The target is a clostridial protein described as the cytotoxic translational repressor of a toxin-antitoxin stability system. Its site combines an exposed strand with neighboring helices, and offers both nonpolar and charged side chains.

Target sequence: MTRRFRSTRKFDKQFKQLTSKTFKQAQKTIEIFMSDPTHPSLRYKKIQGTDNFYEISVNMSIRIIIEITIEASDQINTLYIIGTHDDVFPPK

The starting design, a 64-residue minibinder: QKKVVYNYIGAIFILKDGRVYMFVSDPDRPEGEFVEGKDKKEARKKAEELVAEWEKEKEEEENN

Predicted structure:
Amino acid sequence: MTRRFRSTRKFDKQFKQLTSKTFKQAQKTIEIFMSDPTHPSLRYKKIQGTDNFYEISVNMSIRIIIEITIEASDQINTLYIIGTHDDVFPPK
Amino acid sequence: QKKVVYNYIGAIFILKDGRVYMFVSDPDRPEGEFVEGKDKKEARKKAEELVAEWEKEKEEEENN
């Protein structure tokens, strides 16, 4: 199963609006996620109460929410939203 | 260093193993896509091919 990546319009806007420091941290987090989703720094976990939403940690306060779907045997990882816990939970 | 943002080709992610992801988006699409290459050259070529495919789809819609 091949892992592929997409992003939502909302994520793209939020990503562009990050401060320089947080942007660099988020960029590094995404690179790690693309390369090795088991890396412990991600704190990668399924969000309880959802069928297919997951979270990874950029730093102590900032999370990226990821939706996972299957298309023709590909695993699609959609960067759904990024922000603080209150900004991203529950994912819509 | 300033990031370069295109309507169709955007941010670049370079992985530890050398693979490159280029982000491609279009205001008329609900989602952008990350295109993988073994290096920057291949990823850019694939990204440009995706942009061309999306432009062709828009032209076909206008002609129908």

Every structure and outcome here is a computed prediction, and none comes from an assay. Each trial alters the working design, meaning the best so far, and is compared with it. Replacements always refer to binder residues.

## Trial 1: R19Q

R19, on the binder's second strand, only grazes target M34. Is the R19Q variant a poorer binder than the working design?

Yes, it is predicted to be poorer. Q19 brushes target R3 and R4, and the binder shifts, gaining some contacts but losing its backbone hydrogen bonds to target F5 and S7. That lost strand pairing probably outweighs the gains.

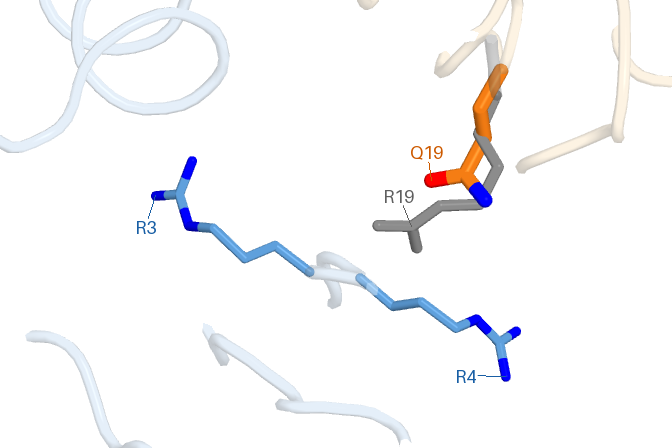
R19Q, with the old binder laid onto the new pose, the old side chain gray, the new one orange, and target R3 and R4 blue. Only one of the repeated predictions is pictured each time, with dashes for its possible hydrogen bonds; some don't hold up in repeat predictions, and the text doesn't count them.

## Trial 2: S25W

Binder loop residue S25 has no steady contact with the target. Can you tell whether S25W damages the interface?

Yes, predicted binding suffers. W25 lies against target K16 and F23, but the binder moves and again loses its backbone bonds to target F5 and S7. Accommodating the large ring seems to cost the strand pairing.

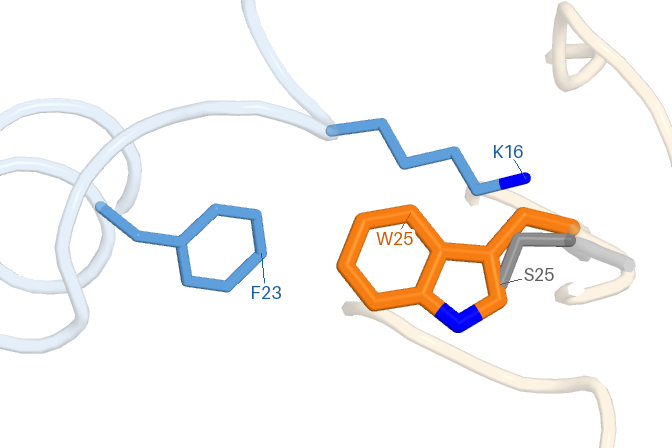
S25W by target K16 and F23, with the old binder laid onto the new pose.

## Trial 3: F34I

F34, on the binder's third strand, pairs its backbone with target F5 and nestles against target F5, R6, M34 and L79. Up, down, or flat: binding after F34I?

Sharply down, in the prediction. The variant cannot be placed reliably on the target. Isoleucine is also nonpolar, but it branches next to the backbone and may fit this spot badly.

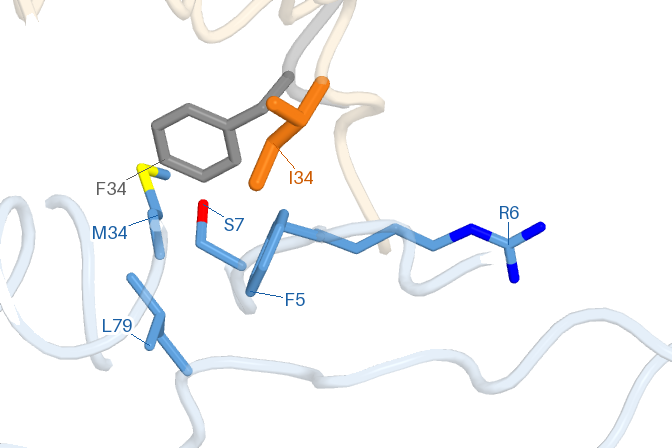
F34I laid onto the earlier pose, with target F5, R6, S7, M34 and L79.

## Trial 4: Y21I

Y21, on the binder's second strand, rests against target F5 and M34. Does Y21I make a poorer binder?

Yes, a far poorer one is predicted, with no dependable bound arrangement. The shorter isoleucine probably cannot cover this nonpolar patch as the flat ring does.

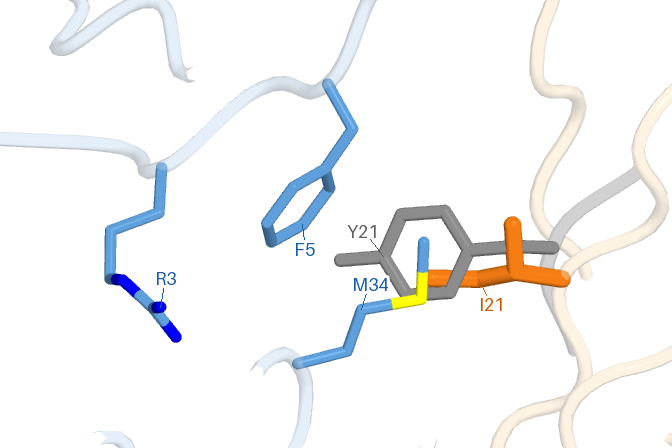
Y21I with target R3, F5 and M34.

## Trial 5: D26R

Binder loop residue D26 makes only glancing contact with target R9. Would you expect D26R to damage the interface?

Yes, modelled binding suffers badly, and the binder's position becomes uncertain. Putting a positive charge near target R9 could contribute, but so faint a contact does not explain so large a loss.

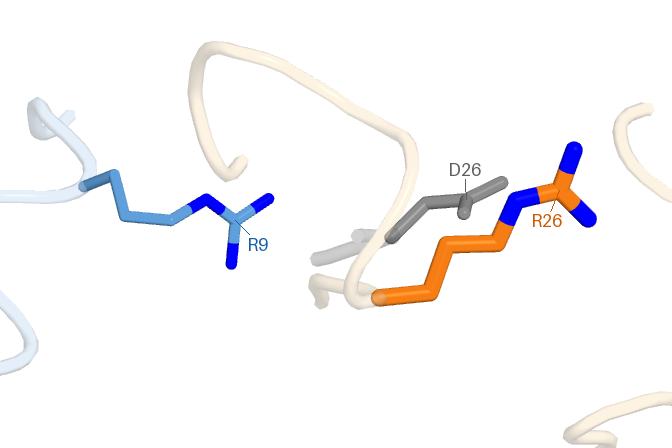
D26R with target R9.

## Trial 6: D26E

D26E keeps the negative charge beside target R9 and lengthens the side chain by one carbon. Does binding go up, go down, or stay flat?

Far down, by prediction, again without a reliable placement. Charge alone is therefore not enough. Aspartate may help shape the binder's loop, though the contacts do not establish this.

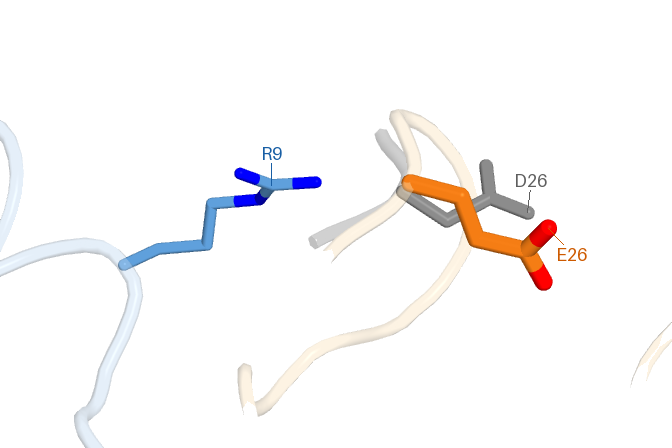
D26E with target R9.

## Trial 7: P30T and E31Y

In the same binder loop, P30 skims target S7, T8 and R9, while E31 forms a salt bridge with target R6 and leans on S7. Is a variant with both P30T and E31Y a poorer binder?

No, it is predicted to be better, and it becomes the working design. T30 keeps the same light contacts, while Y31 settles against target R6 and T78. The ring's broad surface may be worth more than an exposed salt bridge, but neither replacement can be credited alone.

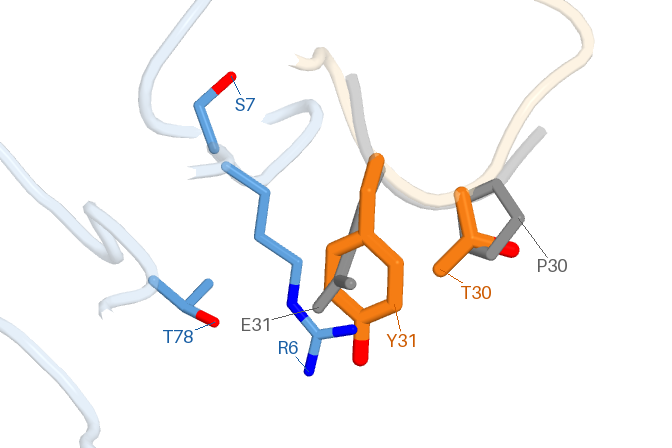
P30T and E31Y with target R6, S7 and T78.

## Trial 8: F13D

F13, on the binder's first strand, sits among target helix residues F15, Q27, I30, E31 and M34. Can you say whether F13D harms the interface?

Yes, computed binding suffers greatly, and no trustworthy pose emerges. Aspartate removes the ring and brings a negative charge toward nonpolar side chains and target E31, both probably costly.

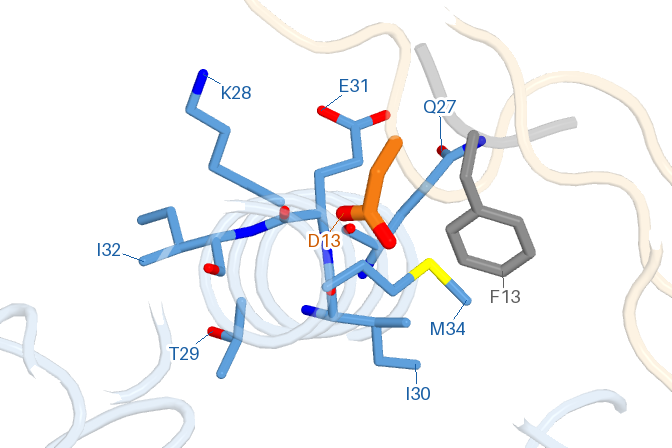
F13D laid onto the earlier pose, with target residues including Q27, I30, E31 and M34.

## Trial 9: E33L

E33, on the binder's third strand, forms a salt bridge with target R4 in the starting design, but now only brushes R4, F5 and R6. Up, down, or flat: binding after E33L?

Up, says the prediction, and E33L is carried forward. L33 touches target F5 and R6 lightly, and binder R29 gains a backbone hydrogen bond to target R9. Leucine's own contacts explain little, so it may act by steadying the strand.

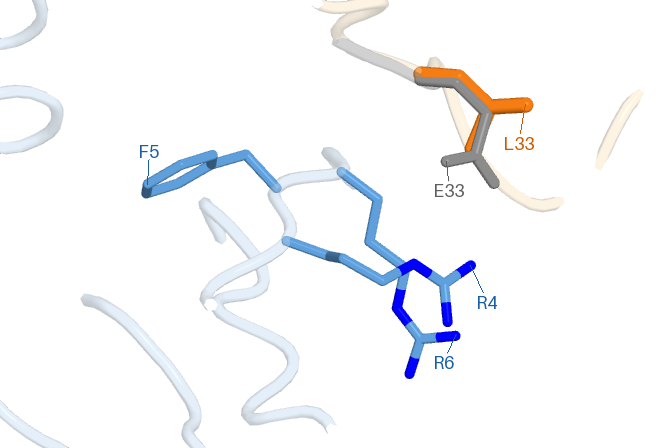
E33L with target R4, F5 and R6.

## Trial 10: L33A

Binder L33 has just that light contact with target F5 and R6. Is the L33A variant a poorer binder?

Yes, it is modelled as poorer, so leucine stays. The binder shifts, leaving A33 grazing target D12. Despite some new contacts, binder I12 and I14 lose their backbone hydrogen bonds to target Q27 and E31. Alanine favors strands less than leucine does, which would fit a structural role here.

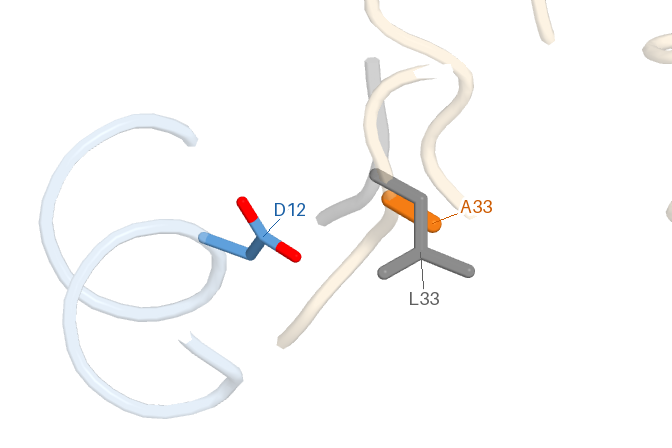
L33A by target D12, with the old binder laid onto the new pose.

## Trial 11: L15F

L15, on the binder's first strand, lies against target E31, M34 and S35. Would you say L15F damages the interface?

Yes, predicted binding suffers severely, and the variant has no convincing placement. The rigid ring may be too bulky for the space against this helix.

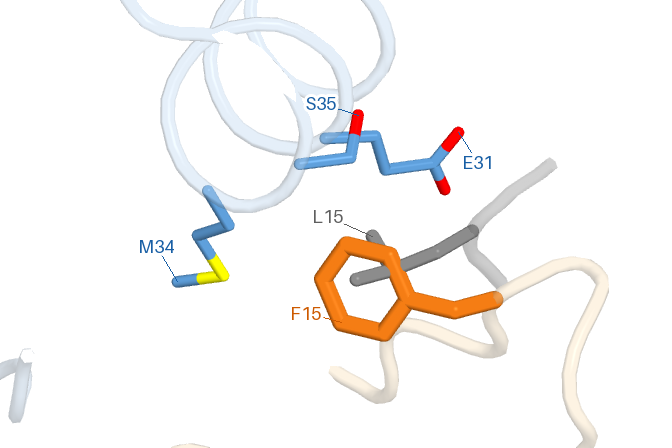
L15F with target E31, M34 and S35.

## Trial 12: L15M

L15M puts a flexible, unbranched side chain where leucine meets target E31, M34 and S35. Is binding up, down, or flat?

Steeply down, as computed. M15 reaches the same target residues, so the contacts do not explain the drop. Together with L15F, this suggests that leucine's particular shape matters.

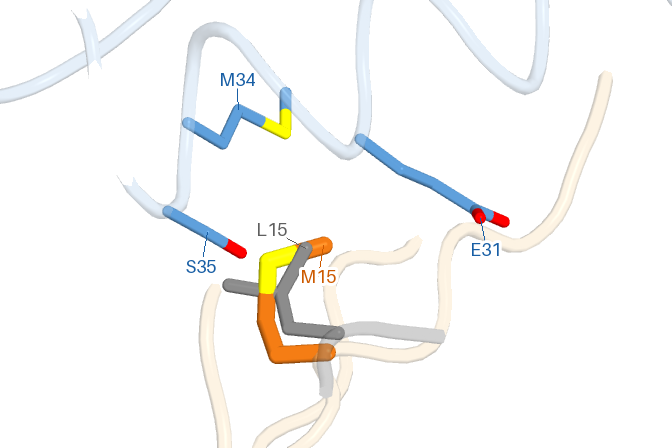
L15M with target E31, M34 and S35.

## Trial 13: G32A

G32, on the binder's third strand, hydrogen-bonds backbone to backbone with target S7. Does G32A give a poorer binder?

Yes, it is predicted to be much poorer. A32 keeps that bond and binder Y31 gains contact with target T8, but binder R29 loses its backbone bond to target R9. Even a methyl group may crowd this junction or strain a backbone shape that glycine adopts easily.

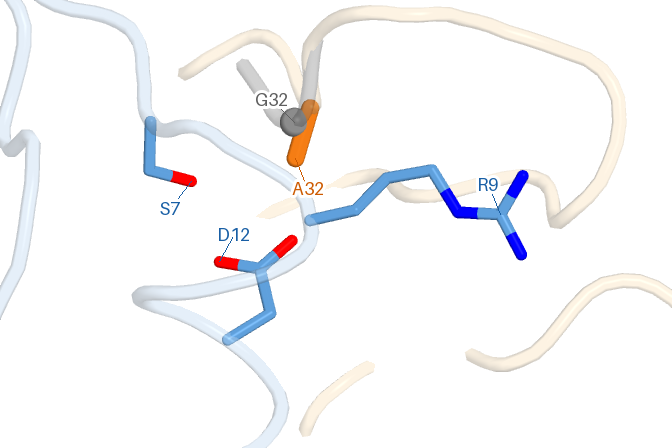
G32A with target S7, R9 and D12.

## Trial 14: F23H

The binder's F23, on its second strand, presses against target D12 and F15. Can you tell whether F23H damages the interface?

No, predicted binding benefits, and F23H joins the working design. H23 hydrogen-bonds to target S7 and D12, and binder Y31 gains contact with target T8. Histidine probably suits this polar spot because it keeps a flat ring while offering partners for a hydroxyl and a carboxylate.

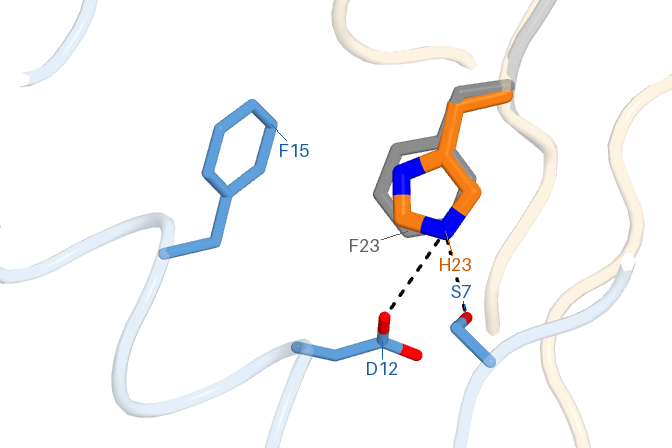
F23H with target S7, D12 and F15.

## Trial 15: F13D

With L33 and H23 now in the binder, F13 still contacts target F15, Q27, I30, E31 and M34. Up, down, or flat: binding after F13D in this setting?

Far down again, in the prediction. D13 makes no steady target contact, and binder I12 and I14 lose their backbone bonds to target Q27 and E31. The ring appears to anchor this stretch of strand.

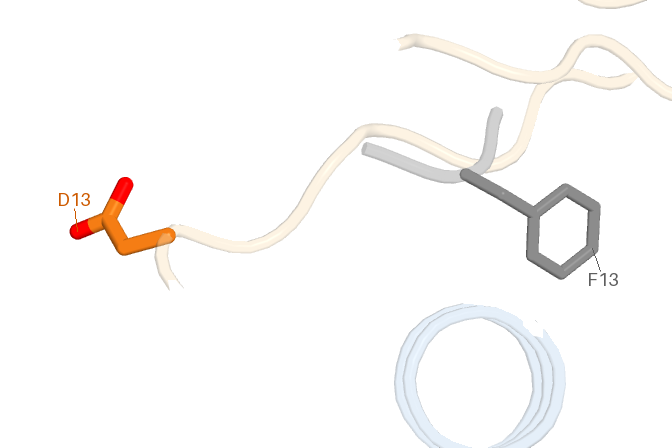
F13D, with the old binder laid onto the new pose and no target residue close enough to draw.

## Trial 16: A11W

A11, on the binder's first strand, touches target F15 and F23. Is the A11W variant a poorer binder?

No, it is predicted to be about equivalent, and it is not carried forward. W11 adds contacts with target D12 and K16, while binder R29 loses its backbone bond to target R9. The gains and the loss may cancel.

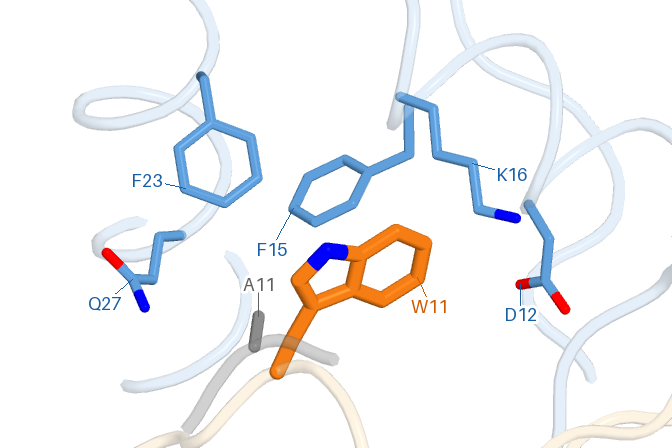
A11W with target D12, F15, K16, F23 and Q27.

## Trial 17: F13N

F13N puts a small, neutral amide where the binder's ring meets target F15, Q27, I30, E31 and M34. Do you expect it to harm the interface?

Yes, modelled binding suffers heavily. N13 hydrogen-bonds to target E31 and the backbone of Q27, and touches E31 and M34, but misses F15 and I30. The new bonds apparently cannot make up for the ring's nonpolar contact.

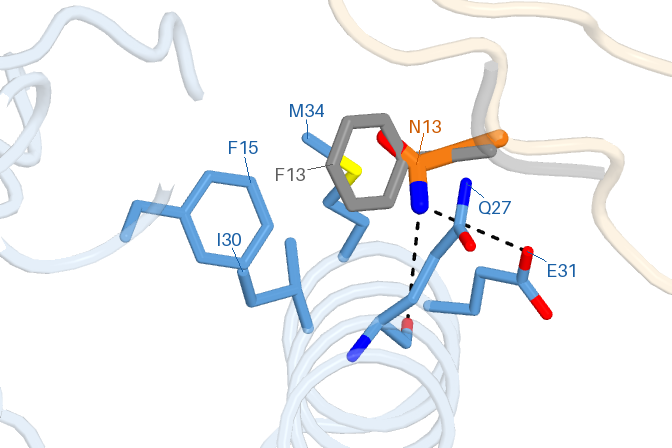
F13N with target F15, Q27, I30, E31 and M34.

## Trial 18: D28E and F34L

Binder loop residue D28 grazes target R9, while F34 pairs with the backbone of target F5 and contacts F5, R6, S7, M34 and L79. Up, down, or flat: binding after D28E with F34L?

About flat, by prediction, so the working design stands. E28 still grazes target R9, L34 keeps everything but the contact with target S7, and binder H23 now also rests against target D12. Leucine, branching farther out, may fit where isoleucine does not, although D28E and the intervening replacements cloud that comparison.

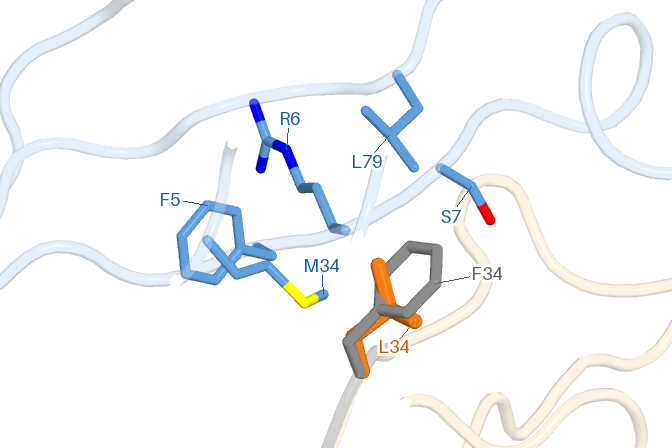
F34L with target F5, R6, S7, M34 and L79.

## The resulting design

The best design comes from trial 14 and carries F23H, P30T, E31Y and E33L. It is predicted to bind far better than the starting design, with a confidently modelled interface.

Final sequence: QKKVVYNYIGAIFILKDGRVYMHVSDPDRTYGLFVEGKDKKEARKKAEELVAEWEKEKEEEENN

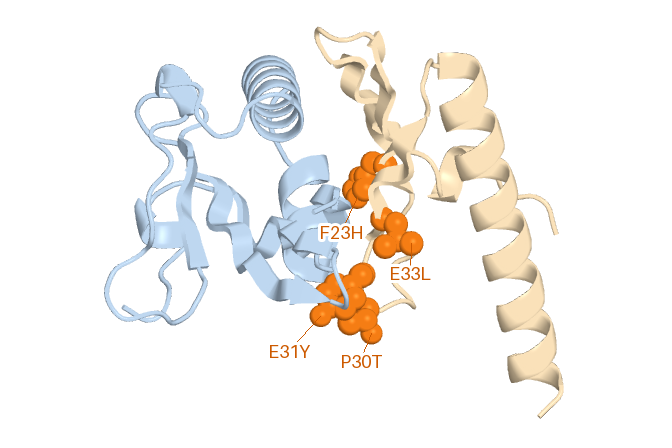
The whole final complex, with the target pale blue, the binder pale orange, and side chains that differ from the start as orange spheres.

## What this target wants

The predictions favor a binder held by its backbone on both sides of the site. Binder G32 and F34 pair with target S7 and F5, while binder I12 and I14 bond to target Q27 and E31. Variants that lose either set fare worse, even when they gain other contacts.

The favored nonpolar side chains gather around target M34: phenylalanine at binder position 13, leucine at 15, tyrosine at 21, and phenylalanine, or possibly leucine, at 34. Beside them, the predictions prefer histidine at 23 for target S7 and D12, threonine at 30 together with tyrosine at 31, and leucine at 33. Position 11 accepts tryptophan without a predicted gain.

The predictions argue against small polar residues at 13, isoleucine at 21 or 34, glutamine at 19, tryptophan at 25 and alanine at 33. They also favor leaving binder L15, D26 and G32 alone, since even conservative replacements there bring large losses in modelled binding.